Student: The target is the fimbrial protein SthA from Enterobacteriaceae: MKVNLLNGSVVVLLASLGSVTQATAANNEVTFVGSVLDTACTVTVNNGQSTVELGGTLKSDLAAQGDTGAPKTFSILLSGCPTDGPTAAYIKFSGETDGNNTYFKNTATSSAATNVAVLIKQGEHTVEVNDGNAAIMLPSAGGDVNVDYTAQLVATATGATKGAVSSTLTYNVSYQ

The starting minibinder is: SPEEEARRRSDAKMQALEDEALTSDDPERIARAFEELVQEIERRDPPDEQWLARARKGKEIALEEVRRERARRQQ

This is the structural model for those sequences.
């Protein structure tokens, strides 16, 4: 159970909280867990929603290795960047890999789909797991910069199976 | 005044070059946009030294990404 006890007071039973069961892994979603490592800009992922829902993907759309489901857009907003501040920002997404550093592993724990992972892109650029990504140039006048990404399911082998997909990513932002 | 109009055109050009560098996803285009921005800033009297240093750094960053992409293509 990843949530703290909701509250408490009576508490312990709280354990009751598991009752919300808070659907511990919503099917076909990516959850972002991030921290700000630098204070140049304020970083907001997916408009403040911690979860990107990928929706359902037909097993037949994932028949062969490399097949992808429908992409879902999410954004990262760098706001309040200072005038004459850093020249660029870099966003690094960290998580478990499926094979190489191209795919984020499906870490769903119940009824998990197999041979399926998550692919993230920034424009046409594939986002690499646990590695730096392309620089986001920041305006000399400061202000806000919005960066669009997509996430989608991807078959890692022939024979993807039905089931839940979940991946939890940590992001870190640095500046130059 | 003709001088004010020339200044306005130069200001617009510099902003357009920075905007291209901010919005392109092609690091070679980004590097070229910053190089042209550097040249345009250098023509001003006096040049804005803070902006000039920043544009030069932007060019350096973009050129490093060009090198990284070329290395990836050779794998």
């Amino acid at each position: 159970m990843k949530v703290n006890l909701l509250n408490g007071s009576v508490v312990v039973l709280l354990a009751s909280l598991g009752s919300v069961t808070q659907a511990t892994a919503a099917n076909n979603e990516v959850t972002f867990v991030g921290s700000v490592l630098d204070t140049a800009c304020t970083v907001t992922v997916n408009n403040g929603q911690s979860t990107v829902e990928l929706g359902g993907t037909l097993k037949s759309d994932l028949a062969a290795q490399g097949d992808t489901g429908a992409p879902k857009t999410f954004s990262i907003l760098l706001s309040g960047c200072p005038t004459d501040g850093p020249t660029a920002a870099y966003i690094k997404f960290s998580g478990e890999t499926d094979g190489n550093n191209t795919y984020f592993k499906n870490t769903a724990t119940s009824s998990a789909a197999t041979n399926v992972a998550v692919l993230i892109k920034q424009g046409e650029h594939t986002v690499e797991v646990n590695d730096g990504n392309a620089a986001i140039m920041l305006p000399s006048a400061g202000g806000d910069v919005n960066v669009d990404y997509t996430a989608q399911l991807v078959a890692t082998a022939t024979g993807a199976t039905k089931g839940a997909v979940s991946s939890t990513l940590t992001y870190n932002v640095s500046y130059q | 005044s003709p001088e004010e109009e020339a200044r306005r055109r130069s200001d617009a050009k510099m902003q357009a070059l920075e905007d291209e560098a901010l919005t392109s996803d092609d690091p070679e285009r980004i590097a070229r946009a910053f190089e042209e921005l550097v040249q345009e800033i250098e023509r001003r009297d006096p040049p804005d030294e803070q902006w000039l240093a920043r544009a030069r750094k932007g060019k350096e960053i973009a050129l490093e990404e060009v090198r990284r992409e070329r290395a990836r293509r050779q794998q």

Every structure and outcome here comes from computation, not measurement.

What does D25T do? The binder's Asp25 sits in a loop, with no consistent target contact.

Tutor: The design ranks worse, so the start remains the parent, our best so far. Thr25 only grazes the target's Glu124, and the contacts don't explain the drop.

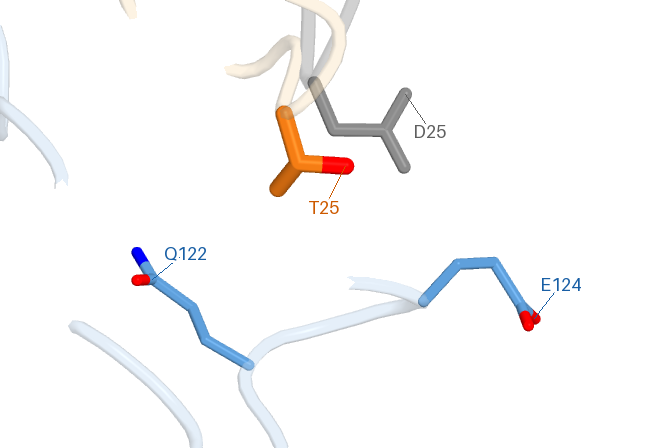
D25T near the target's Gln122 and Glu124, with the old side chain gray, the new one orange and target residues blue. Here and below, any dashes link polar atoms that lie close in one sampled model; some don't hold up in repeat predictions, and the text doesn't count them.

Student: And I61L? Ile61, in the binder's third helix, rests against the target's Thr87, Met137 and Gln176.

Tutor: The ranking is about level, and the parent stays. Leucine keeps Thr87 and Gln176 but leaves Met137, while the binder's Lys57 loses Gln176. A similar branched hydrophobe seems an adequate substitute.

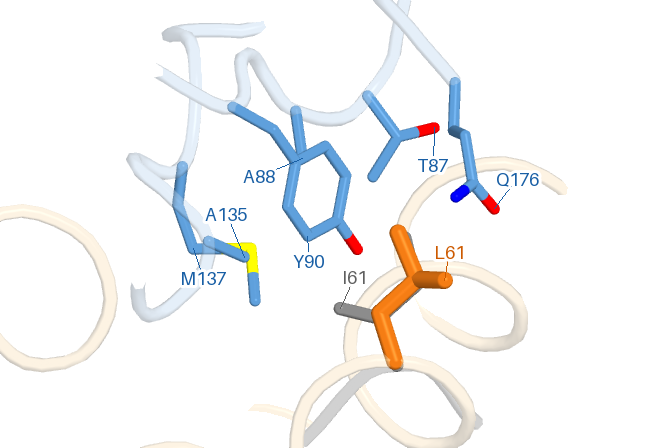
I61L among the target's Thr87, Met137 and Gln176.

Student: Glu18, in the first helix, hydrogen-bonds to both the side chain and backbone of the target's Ser140. What about E18V?

Tutor: The modelled interface deteriorates sharply, with no reliable binding arrangement. Valine's side chain cannot hydrogen-bond, which probably removes an anchor.

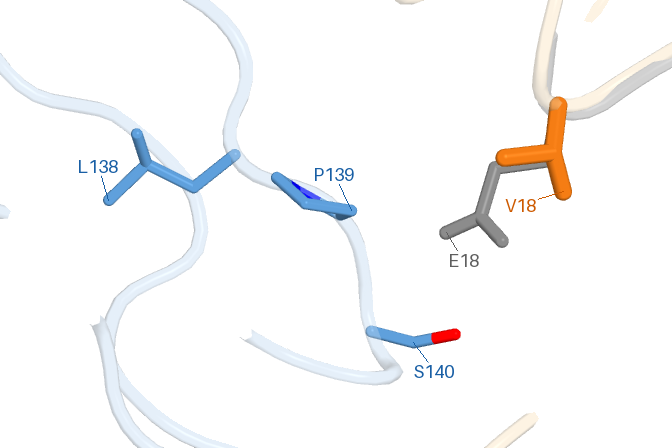
E18V laid onto the parent's pose, beside the target's Leu138, Pro139 and Ser140.

Student: How does E18T fare against that same Ser140-bonded glutamate?

Tutor: It ranks far worse, again without a trustworthy pose. Threonine has a hydroxyl, but is presumably too short to replace the carboxylate.

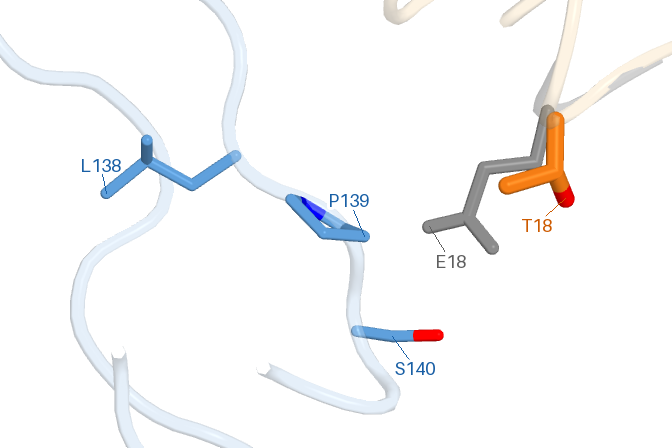
E18T laid onto the parent's pose, near the target's Pro139 and Ser140.

Student: What about W51R? Trp51, in the third helix, just brushes the target's Ser140.

Tutor: The predicted effect is negative. Arg51 makes no lasting target contact. The large ring may support this edge of the interface or the binder's own fold.

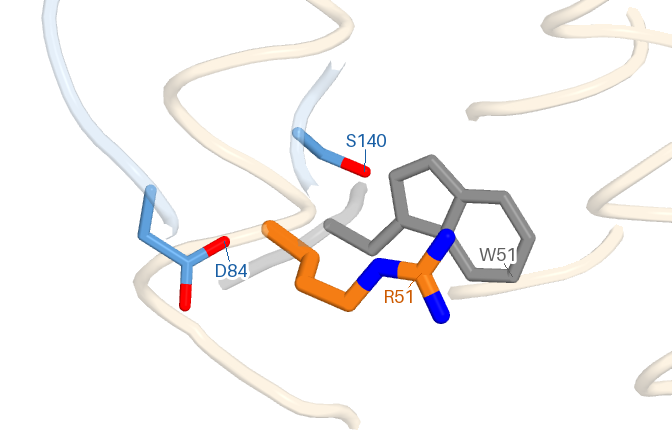
W51R near the target's Asp84 and Ser140.

Student: Back at Glu18 and its bonds to Ser140, what does E18N give?

Tutor: It is expected to reduce affinity greatly. The binder adopts another pose, with Asn18 bonding to the backbone of the target's Ala135 and touching Met137. All three replacements are shorter and uncharged, so reach, charge or both may matter. Glu18 stays.

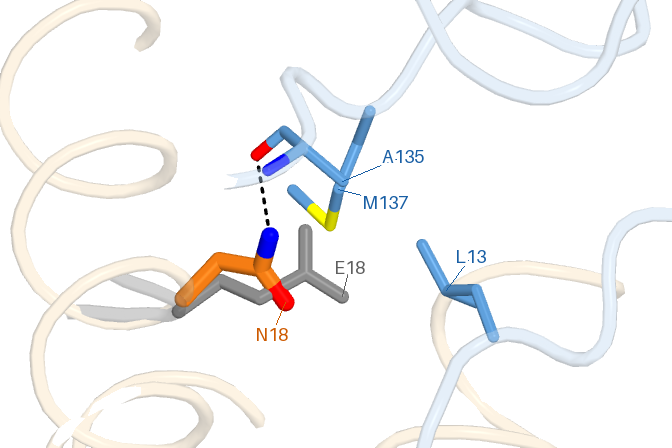
E18N with the old binder laid onto the new pose, near the target's Ala135 and Met137.

Student: Arg54, in the third helix, hydrogen-bonds to the target backbone at Gly85, Pro86, Leu138 and Pro139, and leans on Ser140. What happens with R54A?

Tutor: The design ranks far worse, and no dependable complex emerges. A methyl group can supply none of those bonds, which likely tie two target loops to the binder.

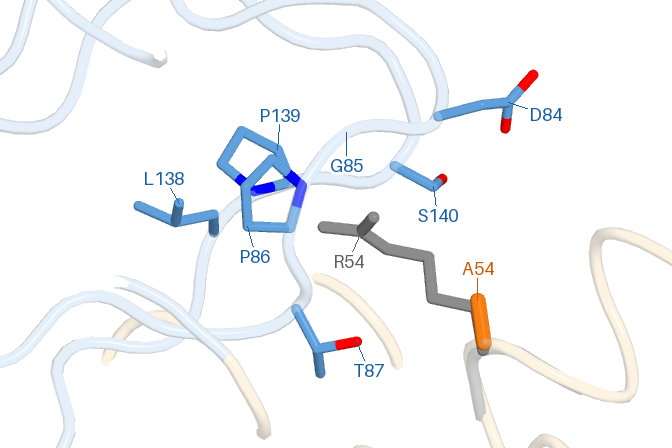
R54A laid onto the parent's pose, by the target's Gly85, Pro86, Leu138 and Pro139.

Student: And I61M, where isoleucine meets the target's Thr87, Met137 and Gln176?

Tutor: The predicted effect is strongly negative, leaving the binder's placement uncertain. Since leucine is tolerated, the site may prefer a compact, branched side chain to a long, flexible one.

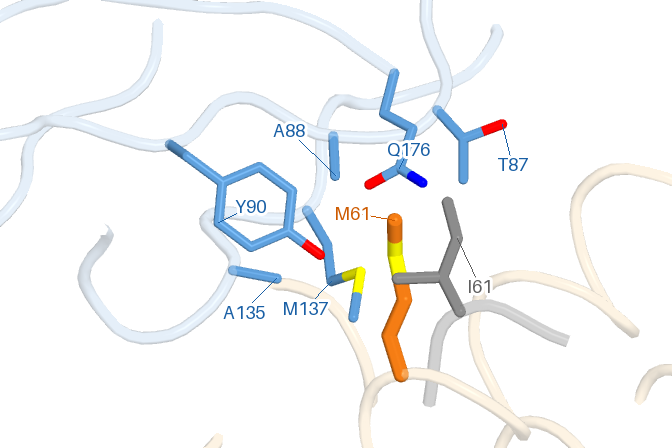
I61M with the target's Thr87, Met137 and Gln176.

Student: What does R54H do, given arginine's bonds to the backbone of those two target loops?

Tutor: The modelled interface improves, and this becomes the parent. His54 keeps the bond to Leu138 and lies against Thr87 and Ser140. The binder's Gln50 gains a hydrogen bond to the target's Asp84, and its Trp51 settles against Ser140. A compact ring that can still donate a hydrogen bond may let its neighbours fit closer.

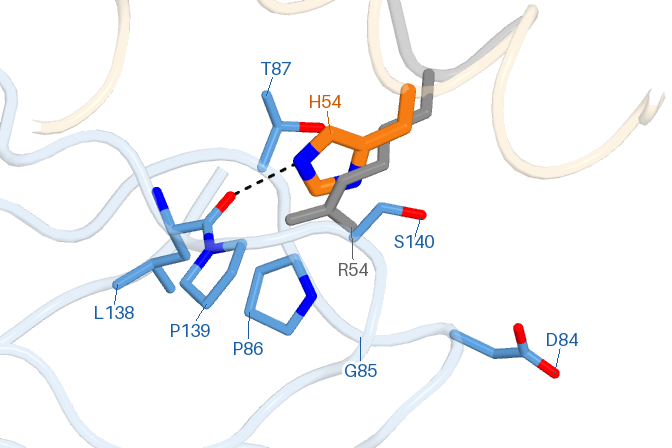
R54H among the target's Thr87, Leu138 and Ser140.

Student: Gln50, in the third helix, now touches and hydrogen-bonds to the target's Asp84. What about Q50K?

Tutor: The predicted effect is neutral, so we keep glutamine. Lys50 holds the contact and forms a salt bridge with Asp84. The cost of shedding water may offset the attraction between the charges.

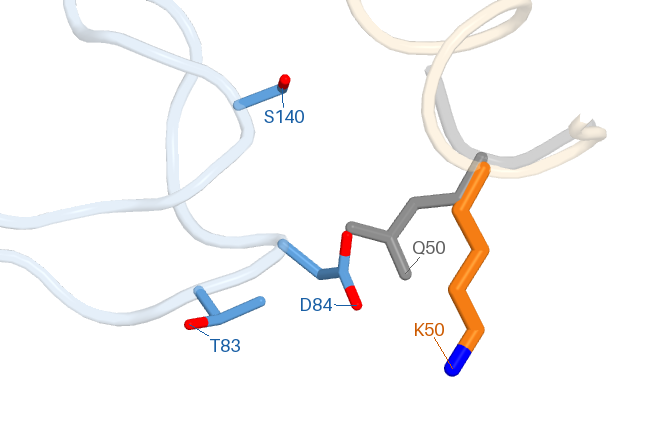
Q50K beside the target's Thr83 and Asp84.

Student: Phe34, in the second helix, sits against the target's Met137. How does F34Y do?

Tutor: It ranks better and is carried forward. Tyr34 still meets Met137, and an aromatic ring generally suits methionine. The binder's Gln50 loses its hydrogen bond to Asp84, and no new contact explains the gain.

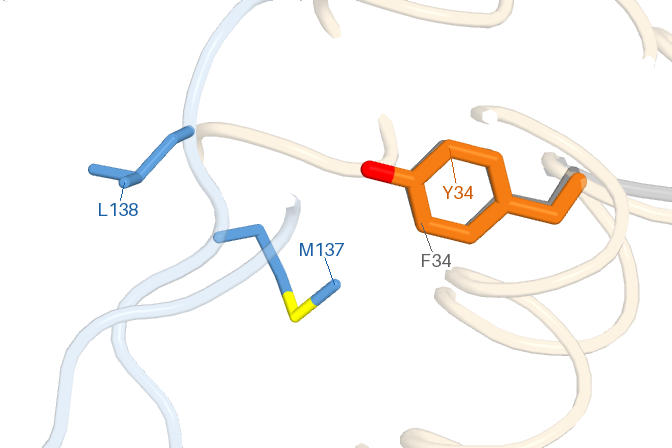
F34Y near the target's Met137 and Leu138.

Student: And P27Y? Pro27, early in the second helix, has no regular partner on the target.

Tutor: This swap is expected to enhance affinity, and it joins the parent. Tyr27 lies against the target's His125, Ala134 and Ala135, and hydrogen-bonds to the Ala135 backbone. The binder's Glu65 also gains contact and a hydrogen bond there. The broad ring probably extends the interface, as small alanines leave their backbone accessible.

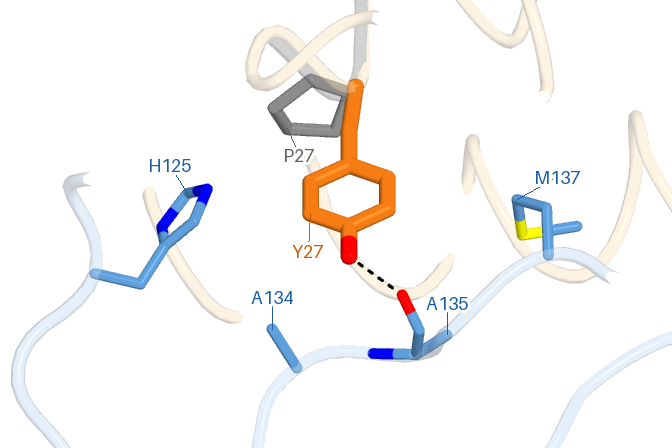
P27Y with the target's His125, Ala134 and Ala135.

Student: In this parent, Asp25 touches the target's Glu124 and bonds to its backbone, while its own backbone bonds to His125. What does D25H do?

Tutor: The modelled interface deteriorates badly, so Asp25 stays. His25 touches His125 but loses the hydrogen bonds. The binder shifts: its Leu22 leaves the target's Met137, Leu138 and Pro139 for Val145, while its Ala21 reaches Met137 and its Gln50 bonds to the Thr83 backbone. Aspartate may shape this loop in a way neither histidine nor threonine can.

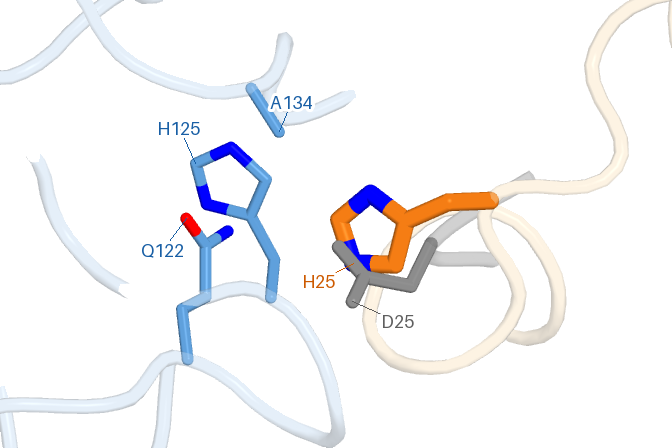
D25H with the old binder laid onto the new pose, near the target's Gln122, His125 and Ala134.

Student: What about Q50H, now that Gln50 simply rests against the target's Asp84?

Tutor: The ranking hardly moves, and the parent is unchanged. His50 makes the same contact, suggesting that this position accepts various polar side chains.

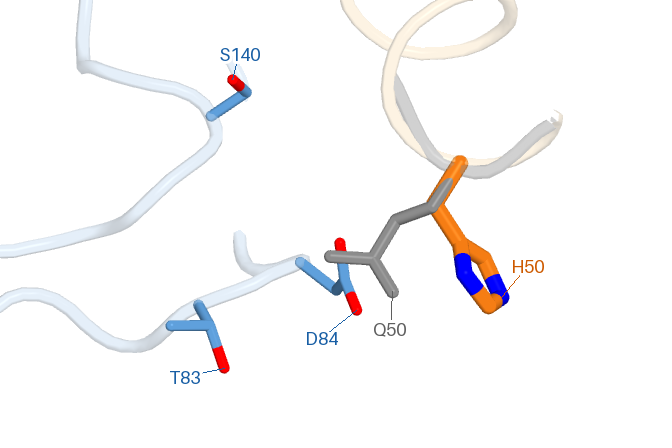
Q50H near the target's Thr83 and Asp84.

Student: Tyr27 covers the target's His125, Ala134 and Ala135, with a bond to the last one's backbone. And Y27M?

Tutor: That ranks worse, so tyrosine remains. Met27 touches only Ala135, without the hydrogen bond, and the binder's Glu65 loses contact with Ala134. Both the ring and its hydroxyl plausibly contribute.

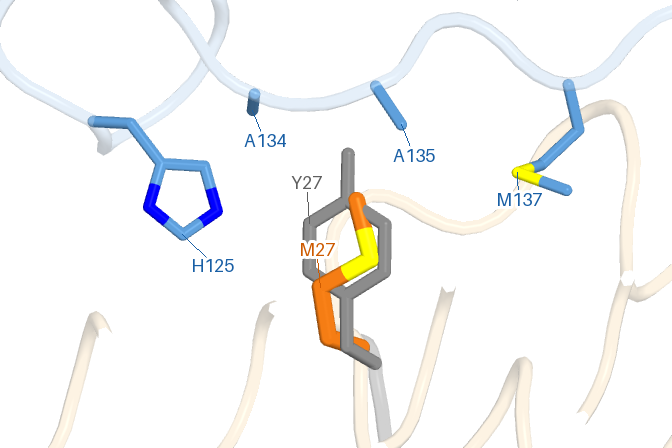
Y27M by the target's His125, Ala134 and Ala135.

Student: His54 meets the target's Thr87 and Ser140 and bonds to the Leu138 backbone. What does H54F give?

Tutor: The predicted effect is severely negative, with no convincing pose. Phenylalanine offers a ring but, like alanine, no side-chain donor. Arginine and histidine both have one, so bonding to the target backbone looks important.

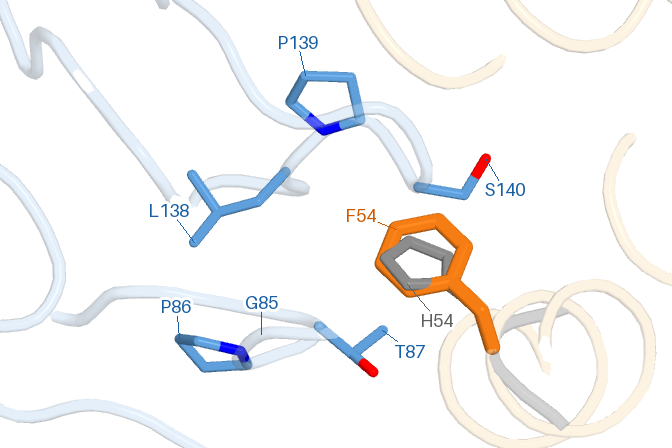
H54F laid onto the parent's pose, near the target's Thr87, Leu138 and Ser140.

Student: Which design comes out best?

Tutor: The one carrying P27Y+F34Y+R54H, which ranks far better than the start and has a confidently predicted interface: SPEEEARRRSDAKMQALEDEALTSDDYERIARAYEELVQEIERRDPPDEQWLAHARKGKEIALEEVRRERARRQQ

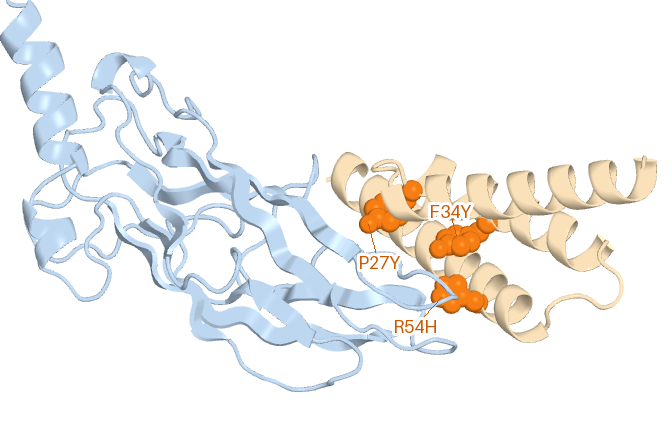
The final complex, with the target pale blue, the binder pale orange and the changed side chains as orange spheres.

Student: So what does this target want from a binder?

Tutor: The predictions favor polar anchors around a hydrophobic centre. The binder's Glu18 holds the target's Ser140, helped by Trp51, and position 54 wants a donor to the Leu138 backbone, preferably histidine. The binder's Leu22, Ile30, Tyr34 and Ile61 gather around the target's Met137, with tyrosine preferred at 34 and a branched hydrophobe at 61. Its Asp25, Tyr27 and Glu65 engage the target loops around His125 and Ala135, while position 50 tolerates several polar residues.

They disfavor short, uncharged residues at 18, nonpolar ones at 54, methionine at 27 or 61, arginine at 51, and threonine or histidine at 25.